# Substitutions in a minibinder directed at a UDP-glycosyltransferase domain protein

The target is a UDP-glycosyltransferases domain-containing protein from the NPAAA clade.

Target sequence, possibly a single domain: MILEHSSVGCFVTHCGAGSLTEGLINTCQMVLMPHLDSDHIINAKIMGRGLKVGVEVKKGQEDGLFTKESICEAVKTVMDDENEIGREVRTNHEKMRNLLLSHDFESSCVDGFCDKLQELVR

Starting binder sequence: PSFAERILAQAARMRRVARRSDLSNAEMSRELSKVLLAIVRLLADRKLTEPDPERIIPAGEEAGILYALIGARFGPSPYDQEIQDALKAVS

Backbone model:
């Protein structure tokens, strides 16, 4: 289920591939709440820790479940203009959105990855 | 062939696939993802014998990023589940 705000908002996603694709190319910010014990957990890690284009919802320490408080905290983080983490995420999201909508995917993403592989085996 | 030779061969293949102008989005997603899966499997196998896995894990993270970007740019591929499984093995 995707929770949406107005034109300058965020949405909460369970990190399925389709919703993440839409989140990457749209202007709404992403709050990442993957289904527990699912393949969506790695998608959330990629988006939140790898690309830093969304904010992961923290699980409760005792029960491992998402709480209303944790969801609200993630929304505040990504939407607050004064929050340093939120600024980074919004900046990265805009940069990635522009890249994905441009014609430079091959030179920016594929060649960059291949260069890193070449450095690995040097 | 050595690990380095296999990685360099797949990187060259990935560059060639990415430059094809005759593929649909679905075909590009499939072909790039096929090469990416081969690369992630090589990384996972190398990690098992690498004395310092810190050398391999960052490449796995970069592969995960590219996996997500291919999906966003070109759509899903038939290899997506296998890539997710292989990425877990590198992580």
């Amino acid at each position: 289920m995707i929770l949406e705000h107005s034109s300058v908002g965020c949405f909460v996603t369970h990190c399925g591939a389709g919703s993440l694709t839409e989140g990457l190319i749209n202007t709404c910010q992403m709050v990442l709440m993957p289904h527990l014990d699912s393949d969506h957990i790695i998608n959330a890690k990629i988006m939140g820790r790898g690309l830093k284009v969304g904010v992961e919802v923290k699980k409760g320490q005792e029960d491992g479940l998402f709480t209303k408080e944790s969801i609200c905290e993630a929304v505040k983080t990504v939407m607050d203009d004064e929050n340093e983490i939120g600024r980074e995420v919004r900046t990265n999201h805009e940069k990635m959105r522009n890249l994905l909508l441009s014609h430079d995917f091959e030179s920016s993403c594929v060649d960059g990855f291949c260069d890193k592989l070449q450095e690995l085996v040097r | 062939p050595s690990f380095a030779e296999r990685i360099l061969a797949q990187a060259a293949r990935m560059r060639r696939v990415a430059r094809r102008s005759d593929l649909s989005n679905a075909e590009m997603s499939r072909e790039l993802s096929k090469v990416l899966l081969a690369i992630v499997r090589l990384l996972a196998d190398r990690k098992l014998t690498e004395p310092d896995p810190e050398r391999i894990i960052p490449a796995g993270e970069e592969a995960g990023i590219l996996y997500a970007l291919i999906g966003a740019r070109f759509g899903p591929s038939p290899y997506d589940q296998e890539i997710q499984d292989a990425l877990k093995a590198v992580s």

None of these binders was made or assayed; all structures and effects on binding are computed predictions.

1. R55P/A59I/A72V is predicted to render the binder less potent. In binder helix 3, proline removes the hydrogen bond from Arg55 to the backbone of target Leu120. Ile59 gains contact with target Lys116 and Leu120, while Val72 exchanges target Leu100 for Thr21. Binder Gln81 also loses its hydrogen bond to target Asp39. Proline may strain the helix, but no single substitution can be blamed, and the starting design remains the parent sequence.

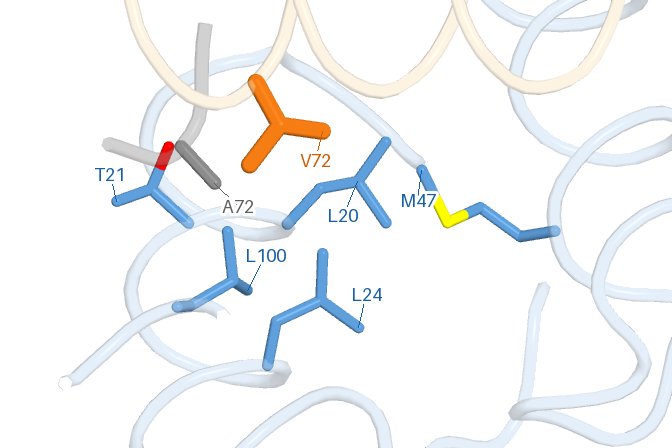
A72V near target Thr21, Leu24 and Leu100, with the old side chain in gray, the new in orange and target residues in blue. The close-ups each come from a single predicted structure, whose polar contacts are dashed; only those that persist from model to model count as bonds in the text.

2. For R15Y/A18S/K88Q, computed binding is essentially unaltered. Tyr15 in helix 1 rests against target Asp111, giving up the arginine's salt bridges to Asp111 and Asp115 and its hydrogen bond to Gln118. Ser18 keeps the alanine's contacts, and Gln88 stays peripheral. The salt bridges appear dispensable in this combination, perhaps because water competes for the charges. The parent sequence is retained.

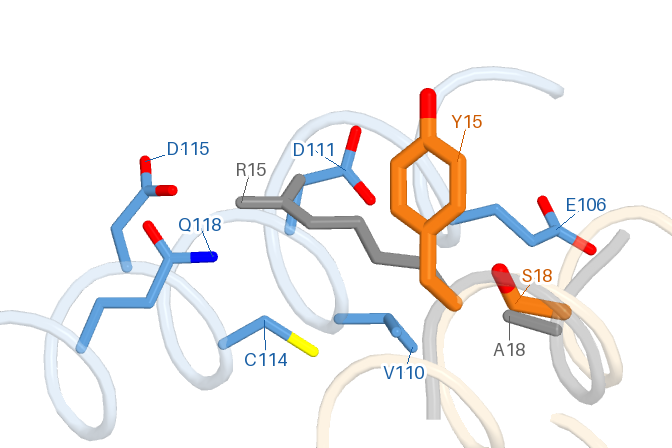
R15Y/A18S beside target Glu106, Val110, Asp111, Asp115 and Gln118.

3. M14L/A18G/G71A has no appreciable consequence for predicted complex formation. Leu14 covers target Val110, Phe113 and Cys114 as methionine did, a conservative exchange on a nonpolar patch. Gly18 loses target Val110, and Ala71, like glycine, only grazes target Thr21. The variant is not adopted.

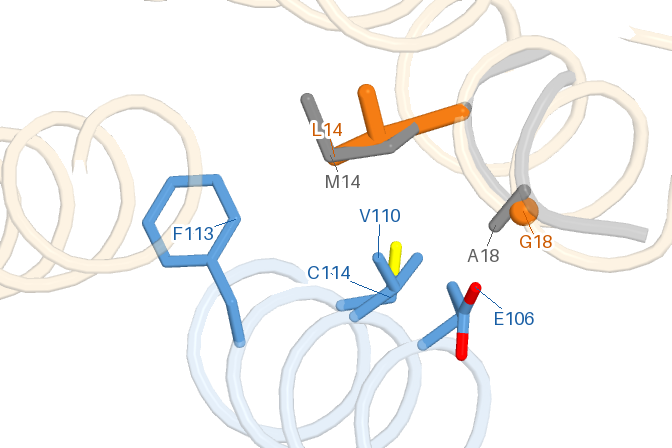
M14L/A18G against target Glu106, Val110, Phe113 and Cys114.

4. After S91N, the modelled interface is about as stable as before. The binder's terminal serine has no persistent partner, and asparagine only brushes target Lys45, although binder Gln84 gains contact with target Asp39. The chain end probably lies too far out to matter, and Ser91 stays.

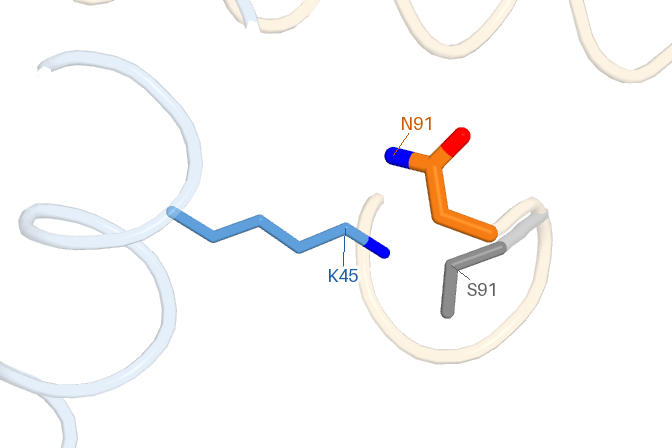
S91N near target Lys45.

5. A63R/L69F/I70W is predicted to make the binder far less potent. No reliable bound arrangement emerges, so the new contacts are unknown. In the parent sequence, Ala63 lies against target Phe113, Leu69 sits among target Met96, Leu100, Phe105 and Cys109, and Ile70 skims Phe105. Enlarging all three may overcrowd this face of helix 3 and bring a charge onto nonpolar surface. The variant is discarded.

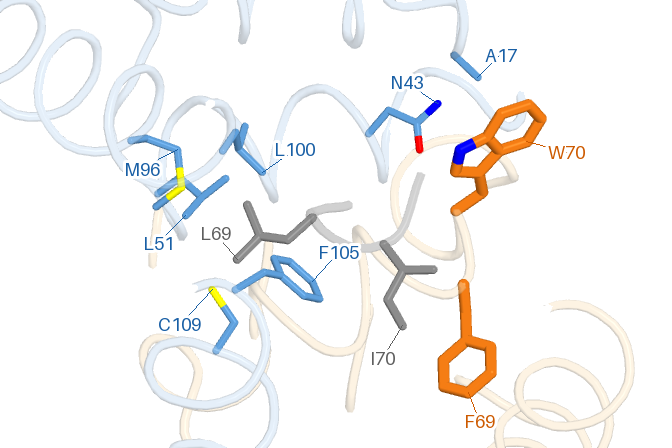
L69F/I70W laid onto the earlier design's pose, with target Met96, Leu100, Phe105 and Cys109.

6. The computed result for R55Y is essentially unchanged binding. Tyrosine lies against target Leu120 instead of donating a hydrogen bond to its backbone. Binder Ala59 gains contact with that leucine as binder Phe3 loses it. Nonpolar contact seems to compensate for the polar one, and Arg55 is kept.

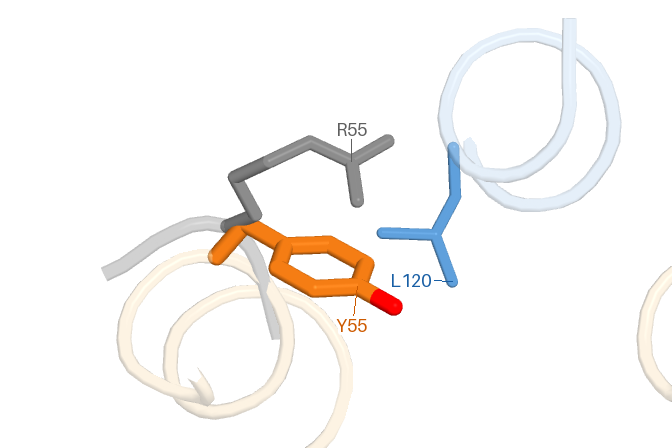
R55Y beside target Leu120.

7. R73V brings a predicted loss in complex formation. Valine still meets target Phe105, but neighbouring binder Ala72 loses target Leu24 and Leu100. A short, β-branched side chain may seat this end of helix 3 less well than arginine does. The parent sequence stands.

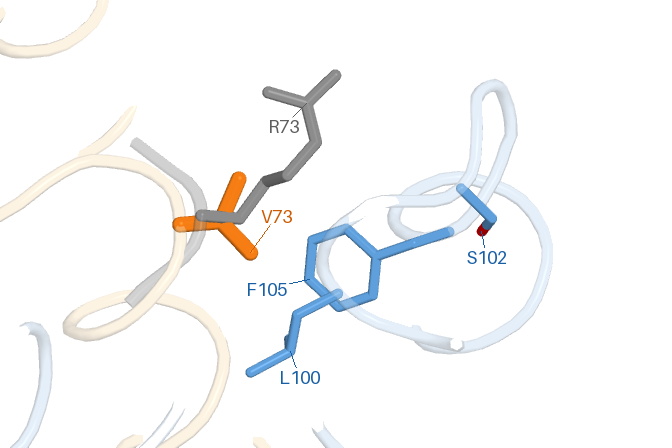
R73V near target Leu100, Ser102 and Phe105.

8. With A11H, the interface is expected to be as stable as before. Histidine in helix 1 touches target Cys114, as alanine did. The binder loses its contacts with target Gln118 and the salt bridge from Glu62 to target Lys116, while gains include a hydrogen bond from Gln84 to target Asn43. These shifts may cancel, and Ala11 is retained.

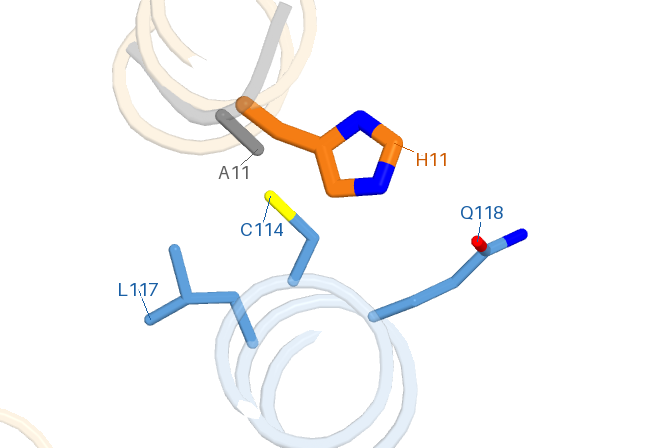
A11H beside target Cys114, Leu117 and Gln118.

9. K88Y leaves the binder neither more nor less potent in prediction. The ring in helix 4 settles on target Ile42, which lysine scarcely reached, and binder Gln84 gains target Asp39. Added contact at this margin appears to be worth little, and the substitution is not carried forward.

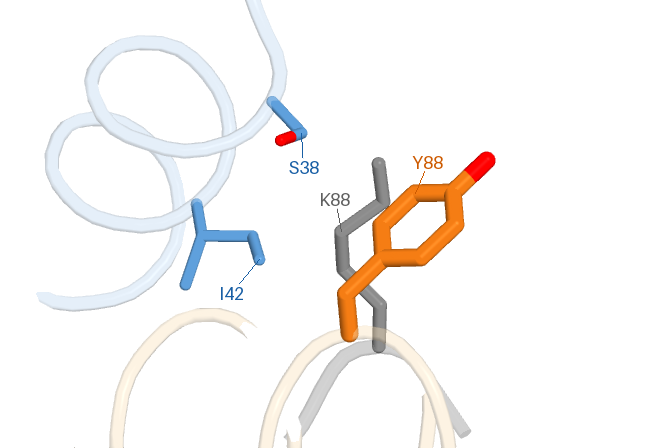
K88Y near target Ser38 and Ile42.

10. Weaker binding is computed for R73M. Methionine keeps target Phe105 and adds Leu100, and binder Ile56 reaches target Leu120, although binder Ala72 again loses target Leu24. Since methionine is long and unbranched, the shortness of valine cannot be the whole explanation at this position. Arg73 stays.

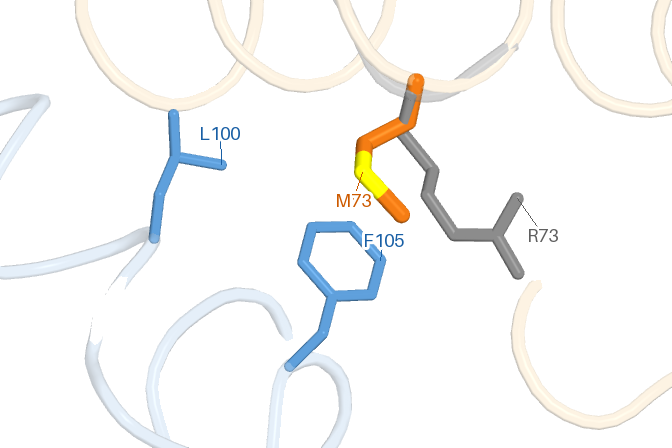
R73M with target Leu100 and Phe105, the old binder laid onto the new pose.

11. For R73Y, the predicted consequence for complex formation is a loss. Tyrosine contacts target Leu100 and Phe105 and hydrogen-bonds to the Leu100 backbone. However, binder Ile65, Ala72 and Gln81 lose their links to target Gly50, Leu24 and Asp39, respectively. All three replacements remove a positive charge, which may suit this acidic stretch of the target, though the parent sequence shows no salt bridge here. Arginine is again retained.

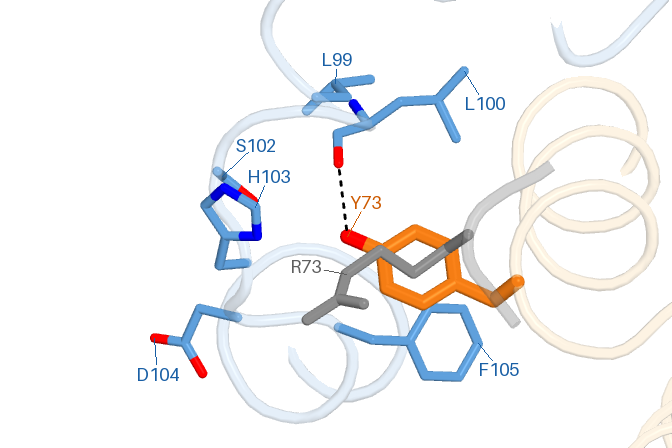
R73Y alongside the target segment from Leu99 to Phe105.

12. The interface after M14I is predicted to be about equally stable. Isoleucine keeps target Val110 but loses Phe113 and Cys114. Binder Arg19 and Glu62 lose their salt bridges and Arg15 its hydrogen bond, while Phe74 gains target Glu106. The contacts do not readily explain why so little changes. Met14 is kept.

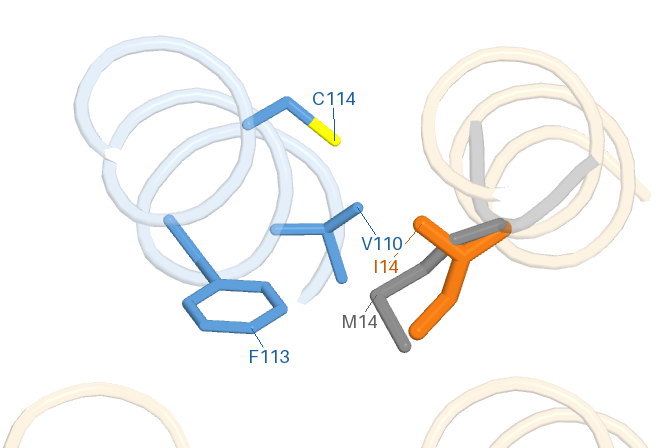
M14I facing target Val110, Phe113 and Cys114.

13. G71F is predicted to render the binder more potent. Glycine in helix 3 hardly reaches target Thr21, whereas phenylalanine extends onto target Ala17. The ring probably covers surface left open beside that small residue, a reach that alanine lacked in variant 3. Binder Ala72 loses target Leu24 here too, so that loss alone is unlikely to explain the results at position 73. This variant becomes the parent sequence.

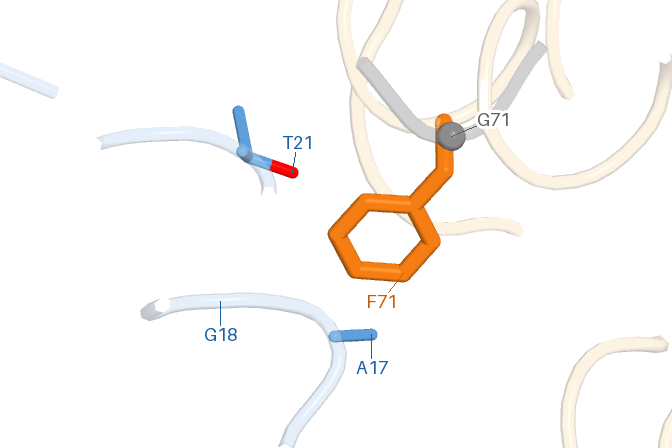
G71F near target Ala17, Gly18 and Thr21.

14. Much weaker binding is computed for G64Y/L69R/F71Q. Tyr64 reaches target Met47, but Gln71 gives up target Ala17 and finds no steady partner. Arg69 hydrogen-bonds to the backbone of target Leu99, Leu100 and Ser102, yet loses Met96, and binder Glu62 loses its salt bridge. A charge in the leucine's nonpolar site and removal of the ring are both plausible costs, which this variant cannot separate. It is set aside.

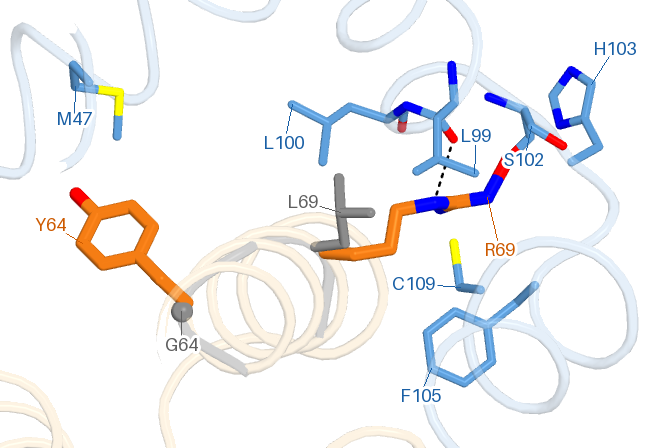
G64Y/L69R with target Met47, Leu99, Leu100, Ser102 and Phe105, the old binder laid onto the new pose.

15. Q84D carries a predicted penalty for complex formation. Glutamine in helix 4 lies at the edge of target Asp39, whereas aspartate contacts target Ile42. Helix 3 gains some contacts and loses others. With binder Asp85 adjacent, another carboxylate may be repelled by Asp39, and it is a poor partner for isoleucine. Gln84 is retained.

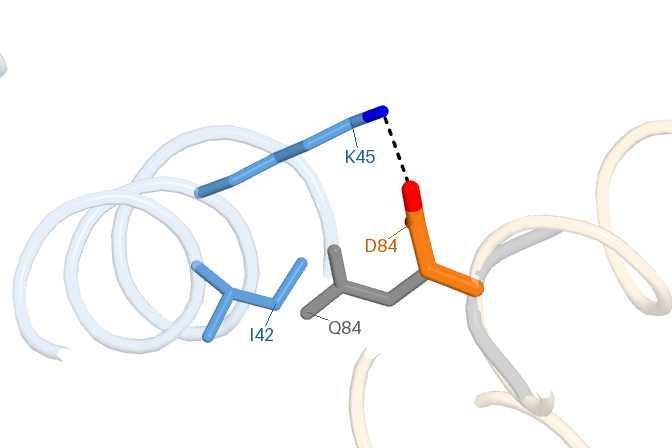
Q84D with target Ile42 and Lys45, the old binder laid onto the new pose.

16. After F74Y, the modelled interface is more stable. The ring at position 74 in helix 3 stays against target Phe105, and the added hydroxyl allows a hydrogen bond to target Glu106. Binder Arg73 also gains a hydrogen bond to the backbone of target Ser102. Tyrosine seems well matched to an aromatic residue flanked by an acid, and it joins Phe71 in the parent sequence.

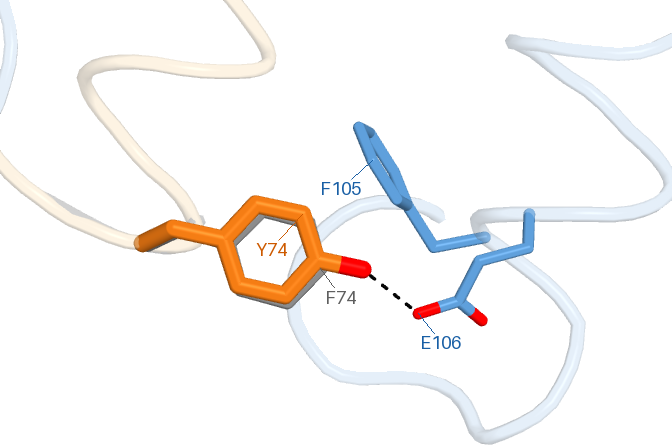
F74Y beside target Phe105 and Glu106.

17. A59V/E62S/A68L is expected to make the binder more potent. Within helix 3, Val59 contacts target Leu120, as do Arg55 and Ile56. Ser62 keeps target Phe113 and replaces the salt bridge to Lys116 with a hydrogen bond. Leu68 spreads over target Ala17, Asn43, Ile46 and Met47, where alanine made only glancing contact. Fuller nonpolar packing is a likely cause, although no substitution is tested alone. All three are carried forward.

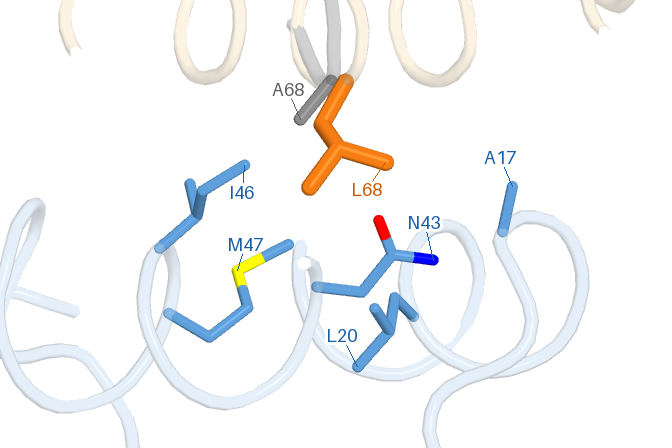
A68L among target Ala17, Leu20, Asn43, Ile46 and Met47.

The best design is variant 17, which carries A59V/E62S/A68L/G71F/F74Y and is predicted to bind far better than the starting design, with a confidently modelled interface.

Final binder sequence: PSFAERILAQAARMRRVARRSDLSNAEMSRELSKVLLAIVRLLADRKLTEPDPERIIPVGESAGILYLLIFARYGPSPYDQEIQDALKAVS

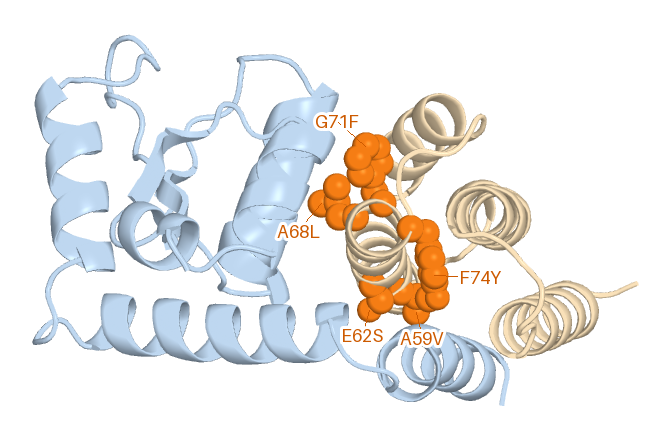
The final complex, with the target in pale blue, the binder in pale orange and side chains that differ from the start as orange spheres.

The predictions favor a largely nonpolar interface carried by binder helices 1 and 3. Phe3, Ile7, Leu8, Ala11 and Met14, supported by Leu36 and Ile39 of helix 2, cover the target helix from Val110 to Val121. Several substitutions in helix 1 are tolerated, but none improves predicted binding. All the retained changes lie in helix 3, where the predictions favor an aromatic ring at 71 over target Ala17 and tyrosine at 74 against target Phe105 and Glu106. As a group, they also favor valine at 59, serine at 62 and leucine at 68, the last reaching target Ile46 and Met47.

Arginine is preferred at binder position 73 over valine, methionine and tyrosine. Leu69 is best left in its nonpolar site among target Met96, Leu100, Phe105 and Cys109, although the evidence comes only from combined substitutions. The predictions disfavor aspartate at 84 near target Asp39, simultaneous enlargement of positions 63, 69 and 70, and the combination that puts proline at 55. Extra contact at the peripheral positions 88 and 91 brings no computed benefit.